# Mutating a nanobody against arsenate reductase

The target was arsenate reductase from Oceanobacillus iheyensis: MSKKIIYFLCTGNSCRSQMAEGWGKKILGEEWDVYSAGIEAHGLNPNAIKAMREVDIDITNQTSDQIDKDILNKADFVVTLCGDAKDKCPMTPPHVKRDHWGFEDPAKAQGTEEEKWTVFQQVRDKIGDRIKVFAKTGE

The starting nanobody, numbered sequentially along its chain, was: QLQLVESGGGLVQAGGSMRLSCAASGSSSYSYEGWHRQAPGKQRELVAAISSRGTYYDDSVKGRFTISRDNTKNTVYLQMNSLKVEDTAVYYCARYLSGEYSREYWGQGTQVTVSS

Co-folded model of the target and the binder:
Amino acid sequence: MSKKIIYFLCTGNSCRSQMAEGWGKKILGEEWDVYSAGIEAHGLNPNAIKAMREVDIDITNQTSDQIDKDILNKADFVVTLCGDAKDKCPMTPPHVKRDHWGFEDPAKAQGTEEEKWTVFQQVRDKIGDRIKVFAKTGE
Amino acid sequence: QLQLVESGGGLVQAGGSMRLSCAASGSSSYSYEGWHRQAPGKQRELVAAISSRGTYYDDSVKGRFTISRDNTKNTVYLQMNSLKVEDTAVYYCARYLSGEYSREYWGQGTQVTVSS
């Protein structure tokens, strides 16, 4: 039986969707092929790599990509992680289930360096928690 | 306008039981409801979640805690059995919203203290 496809989308494919891909591969990888993309490709953020490494997930081989229409049209589930991606995601065939899991942009956090890092860690963990729930509930 | 109010917390002996309630006022579209906890000096962690299709439990509470929902009262519950000192925390209920209101709503928290 071929795996189902889940596609995590955000604006730049640099932080939130990259962390979602990392969590998704770890948690869902037996049943799902996991991809991520952005409206634009802004490069993999080094803080996303660092944050995921703290939870023993290595995302250094992941790439920052614009939305691939072939993947989008083949996906079983497309998840947008920010409002911009939700608004700008291309149309999908009727079989593609869509959902929106909004998360704060950790790259835009304000405060001291330690406070900004805490926000990055919190967003990482919220994404992980959301995927754990999805794995058990299907939604 | 969604408000979540936790109740049912307090002091309990290790091995005891406690039931937390989270009443929601207002309507919203949501993906799931959950209970989180935050012990002193630690990060808030997801303990249990419930959606229309299933439940999730953290390994640390599996078999001891049960999440349930009463839709007629718009209330989610956390039944906590066989409580341990390490379950001591402030417990928060949350809804993860879907649609264009993509944010989590949190209650104010209720303290659970487990004494040995």
């Amino acid at each position: 039986m071929s795996k189902k496809i889940i596609y995590f989308l955000c604006t730049g494919n640099s932080c939130r969707s990259q962390m979602a891909e990392g969590w998704g591969k770890k948690i869902l990888g037996e049943e799902w092929d996991v991809y991520s993309a952005g409206i634009e490709a802004h490069g993999l953020n080094p803080n996303a790599i660092k944050a995921m490494r703290e939870v023993d997930i290595d995302i250094t081989n992941q790439t920052s990509d614009q939305i691939d229409k072939d993947i989008l049209n083949k996906a079983d589930f497309v998840v947008t992680l920010c409002g911009d991606a939700k608004d700008k995601c291309p149309m999908t065939p009727p079989h593609v289930k869509r959902d929106h899991w909004g998360f704060e942009d950790p790259a835009k956090a304000q405060g001291t360096e330690e406070e900004k890092w805490t926000v990055f860690q919190q967003v990482r963990d919220k994404i992980g928690d959301r995927i754990k729930v999805f794995a058990k509930t299907g939604e | 306008q969604l408000q979540l109010v936790e109740s049912g917390g307090g002091l309990v002996q290790a091995g005891g039981s406690m039931r937390l309630s989270c009443a929601a006022s207002g309507s919203s579209s949501y993906s799931y409801e959950g209970w989180h906890r935050q012990a002193p000096g630690k990060q808030r962690e997801l303990v249990a979640a419930i959606s229309s299709r299933g439940t999730y439990y953290d390994d640390s509470v599996k078999g001891r805690f049960t999440i349930s929902r009463d839709n007629t009262k718009n209330t989610v519950y956390l039944q906590m059995n066989s409580l341990k000192v390490e379950d001591t925390a402030v417990y928060y209920c949350a809804r993860y919203l879907s649609g264009e209101y993509s944010r989590e709503y949190w209650g104010q928290g209720t303290q659970v203290t487990v004494s040995s």

All structures here were modeled, so every effect on binding is a prediction rather than a measurement.

1. Leu97→Asn changed a residue in the binder's CDR3 loop that had no consistent contact with the target. Computed binding stayed about the same, and the starting design remained the parent. Asn97 found no partner either, which may explain the indifference, although binder Tyr101 picked up contacts with target Phe103 and Lys126.

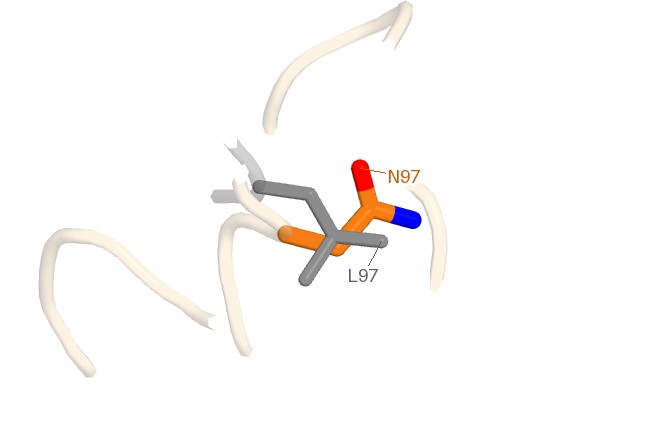
Leu97→Asn, with the old side chain in gray and the new in orange; target residues, blue in close-ups, are too distant to appear here. Here and below, any dashes link polar atoms that lie close in one sampled model; some don't hold up in repeat predictions, and the text doesn't count them.

2. Tyr56→Asp replaced a CDR2 ring that lay against target Lys132 and Lys136. The variant was a far poorer predicted binder and was dropped. It could not be placed reliably on the target, leaving its contacts uncertain. An acid might seem to suit two lysines, but their long hydrocarbon stems probably favored the ring's broad surface.

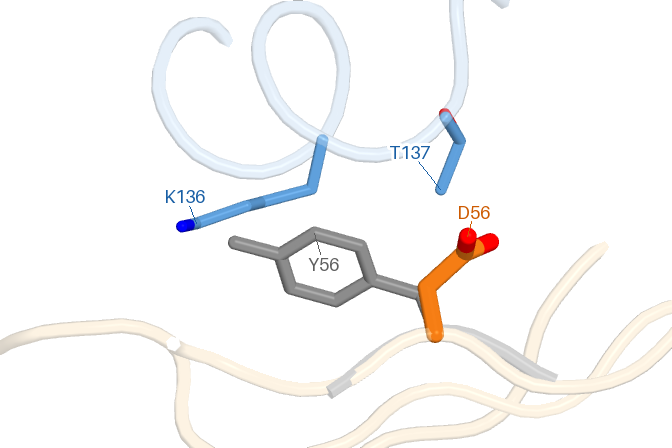
Tyr56→Asp, with the old binder overlaid on the new pose, near target Lys136 and Thr137.

3. Ser102→Gln lengthened a CDR3 residue that only grazed target His100 and Gly102. Predicted binding hardly moved, so the parent was kept. Gln102 packed against target Phe103 and Arg130 and hydrogen-bonded to the arginine. Binder Ser52 and Arg53 each lost a hydrogen bond to target Glu139, perhaps canceling the gain.

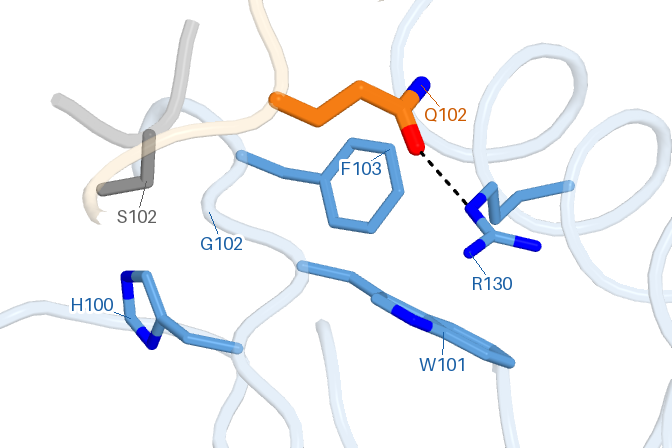
Ser102→Gln beside target His100, Trp101, Gly102, Phe103 and Arg130.

4. Ser98→Asp put an acid in CDR3 where serine had brushed target Asp99 and His100. Computed binding went up, and this variant became the parent. Asp98 formed a salt bridge with target Arg130 and rested on Trp101, while binder Gly99 gained backbone hydrogen bonds to target His100 and Gly102. Anchoring the loop apparently outweighed the nearby negative charge of target Asp99.

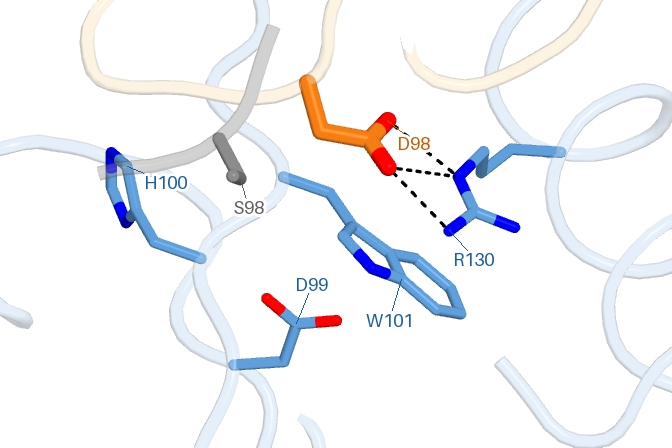
Ser98→Asp with target Asp99, His100, Trp101 and Arg130.

5. Ser102→Asn altered a binder residue that now hydrogen-bonded to target Gly102 through both backbone and side chain. The mutation was predicted to be roughly neutral and was not kept. Asn102 preserved both bonds and added packing on target Trp101 and Gly102, so it probably did much the same job as serine.

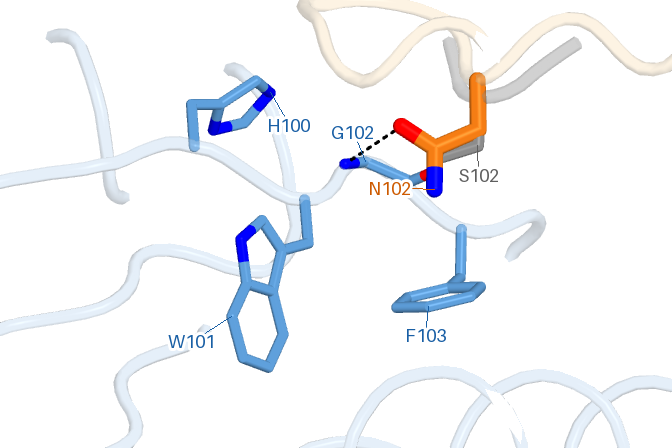
Ser102→Asn alongside target His100, Trp101, Gly102 and Phe103.

6. Ser51→Ala removed a hydroxyl from a CDR2 residue in faint contact with target Thr137 and Glu139. This was predicted to improve binding and was carried forward. Ala51 settled against both residues, and the backbones of binder Ser52 and Arg53 gained hydrogen bonds to Glu139. A small nonpolar side chain likely let the loop sit more snugly at the target's C-terminus.

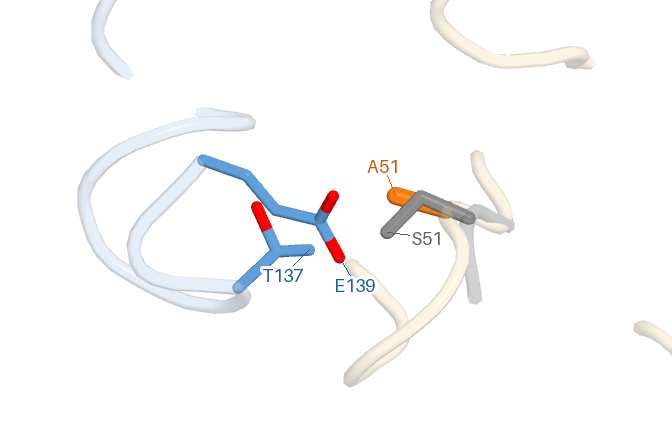
Ser51→Ala next to target Thr137 and Glu139.

7. Ala51→Tyr placed a large ring where the binder's methyl group had met target Thr137 and Glu139. Computed binding went down sharply, and Ala51 stayed. Tyr51 reached target Val133 and hydrogen-bonded to Thr137 and Glu139, but the nanobody shifted. Although salt bridges formed elsewhere, binder Tyr32 left Val133 and binder Ser52 lost its bonds to Glu139. The ring was probably too bulky for the original fit.

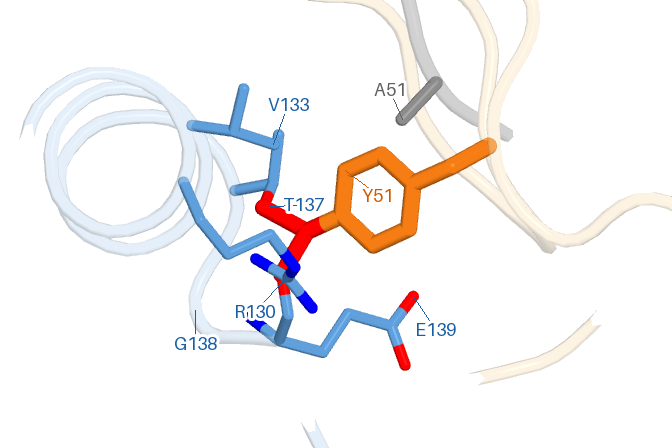
Ala51→Tyr among target Arg130, Val133, Thr137, Gly138 and Glu139.

8. Asp98→Ser restored the binder's original residue, removing the acid that touched target Trp101 and paired with Arg130. The variant was a slightly poorer predicted binder, so Asp98 was retained. Ser98 made no lasting contact, and binder Gly99 lost backbone bonds to target His100 and Gly102, again suggesting that aspartate helped position the loop.

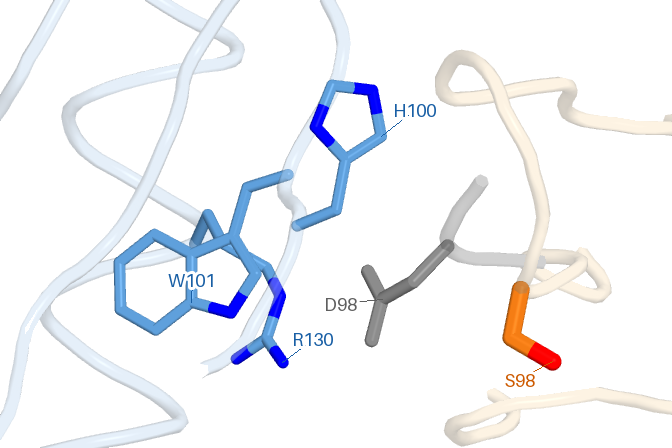
Asp98→Ser near target His100, Trp101 and Arg130.

9. Glu104→Gln neutralized a CDR3 side chain that leaned on target Lys126. Computed binding was essentially unchanged, as was the choice of parent. Gln104 leaned on the same lysine, which suggested that a negative charge was dispensable here.

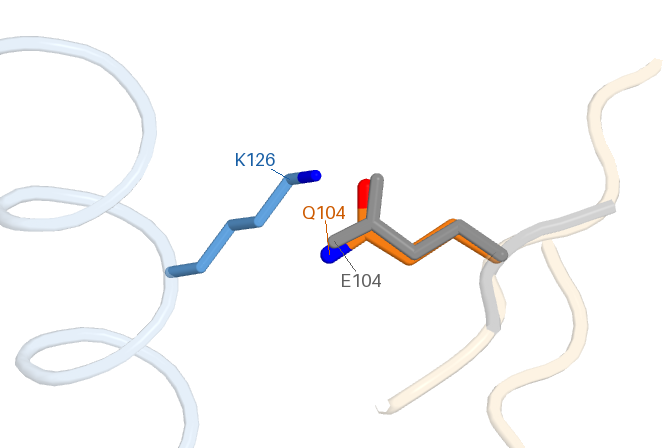
Glu104→Gln beside target Lys126.

10. Glu104→Asp shortened the same binder side chain at target Lys126 while keeping its charge. Predicted binding held level, and the mutation was left behind. Asp104 formed a salt bridge with the lysine, but binder Gly99 and Ser102 lost hydrogen bonds to target His100 and Gly102, possibly offsetting it.

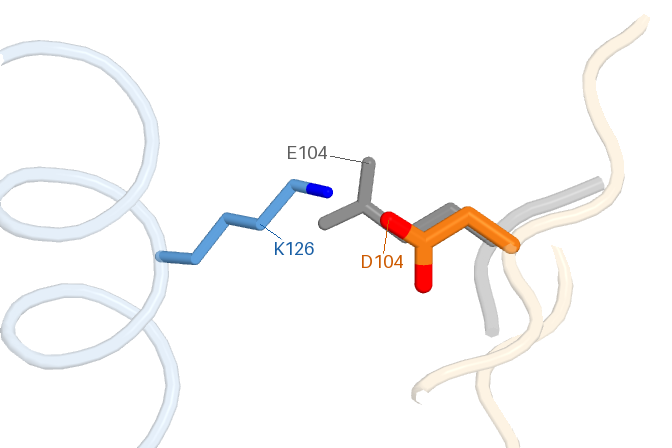
Glu104→Asp with target Lys126.

11. Gly99→Leu added a side chain to a CDR3 residue whose backbone bonded to target His100 and Gly102. The mutation was predicted to impair binding and was discarded. Leu99 kept the His100 bond but lost the backbone pairing with Gly102. Glycine can adopt backbone angles that other residues resist, and that pairing may have required them.

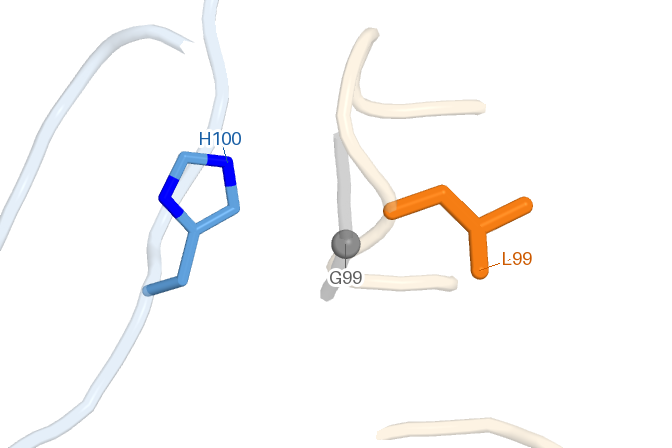
Gly99→Leu next to target His100.

12. Tyr101→Thr shrank a CDR3 residue that just skimmed target Gly102. The variant was about as good a predicted binder as the parent, which stayed. Thr101 touched Gly102 just as lightly, so the ring had probably contributed little.

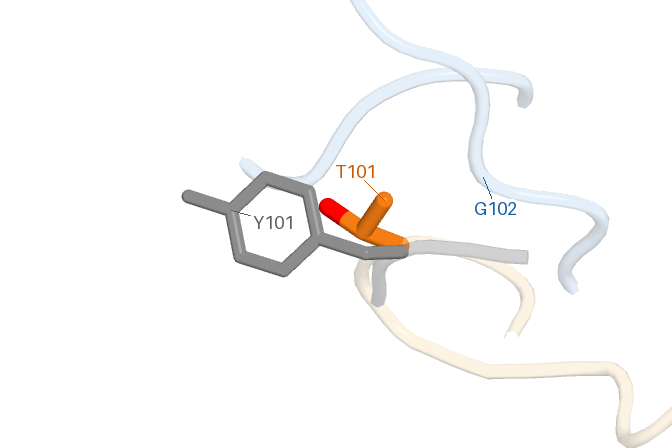
Tyr101→Thr near target Gly102.

13. Arg53→Tyr swapped a CDR2 residue that lay against target Glu139 and bonded to it through the backbone. Computed binding showed little change, and Arg53 remained. Tyr53 made both contacts too, implying that the backbone mattered more here than the positive charge.

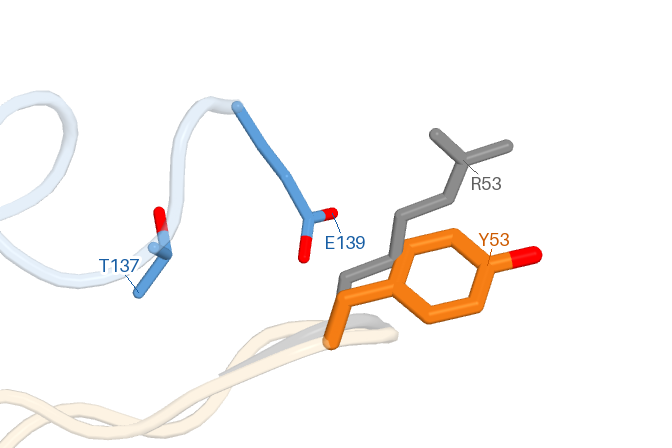
Arg53→Tyr beside target Thr137 and Glu139.

14. Glu100→Tyr exchanged a CDR3 acid, in marginal contact with target His100 and Gly102, for an aromatic ring. Computed binding went up slightly, making this the new parent. Tyr100 packed against Gly83, Lys86 and Asp87 in a helical part of the target and hydrogen-bonded to Asp87. The ring probably widened the interface, with a hydroxyl better suited to Asp87 than another acid would be.

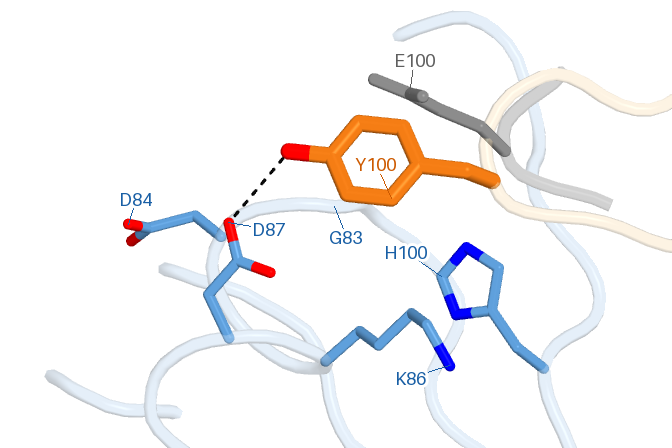
Glu100→Tyr with target Gly83, Asp84, Lys86, Asp87 and His100.

15. Glu104→Tyr replaced a binder acid that, in this parent, both touched target Lys126 and formed a salt bridge with it. Predicted binding was much the same, so Glu104 was kept. Tyr104 hydrogen-bonded to target Asp129 instead, and contacts came and went elsewhere in what looked like an even trade.

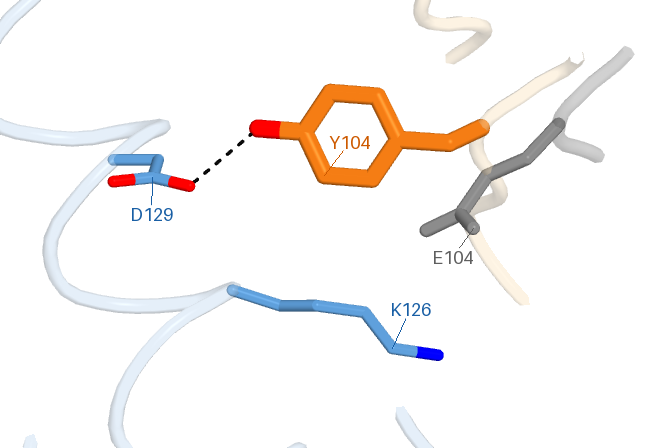
Glu104→Tyr near target Lys126 and Asp129.

16. Gly99→Asn put a small polar side chain on the binder glycine that bonded to target His100 and Gly102. Computed binding went down, and the parent stood. Like leucine, Asn99 held His100 but lost Gly102, and binder Tyr100 also came away from target Lys86. The same backbone loss with two dissimilar side chains pointed to a need for glycine's flexibility or small size.

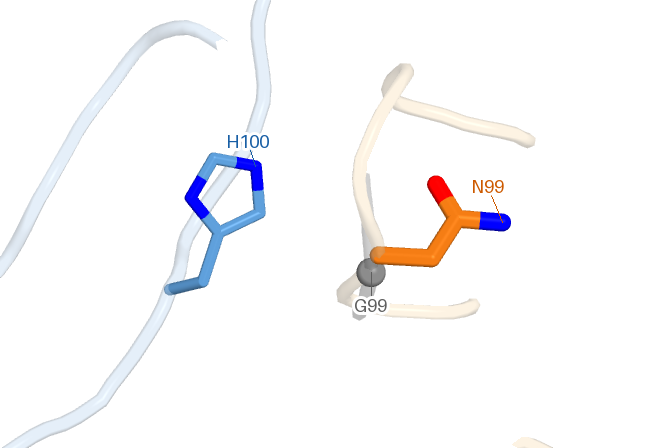
Gly99→Asn beside target His100.

The best design combined Ser51→Ala, Ser98→Asp and Glu100→Tyr. It was a far better predicted binder than the starting nanobody, and its interface was modeled with confidence.

Its sequence was: QLQLVESGGGLVQAGGSMRLSCAASGSSSYSYEGWHRQAPGKQRELVAAIASRGTYYDDSVKGRFTISRDNTKNTVYLQMNSLKVEDTAVYYCARYLDGYYSREYWGQGTQVTVSS

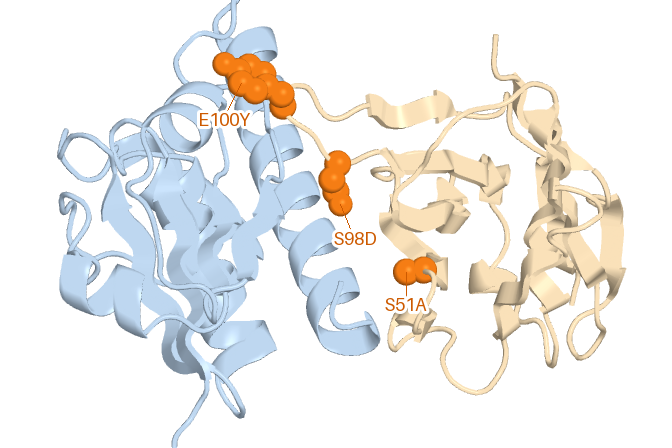
The final complex, with the target in pale blue, the binder in pale orange and the side chains that differ from the start as orange spheres.

Along the target's C-terminal helix and tail, the predictions favored a ring at binder position 56, lying across target Lys132 and Lys136, and a small nonpolar residue at 51, with the neighboring backbone bonded to target Glu139. Binder Tyr32 and Leu46 also packed on this helix, though neither was mutated.

In CDR3, they favored an acid at 98 to pair with target Arg130, glycine at 99 to bond with the backbone of target Gly102 and, more modestly, tyrosine at 100 to reach target Gly83, Lys86 and Asp87. Binder positions 53, 97, 101, 102 and 104 tolerated the substitutions tried without clear benefit. The changes to avoid were trading the ring at 56 for a short acid, crowding position 51 with a bulky residue, and giving position 99 a side chain.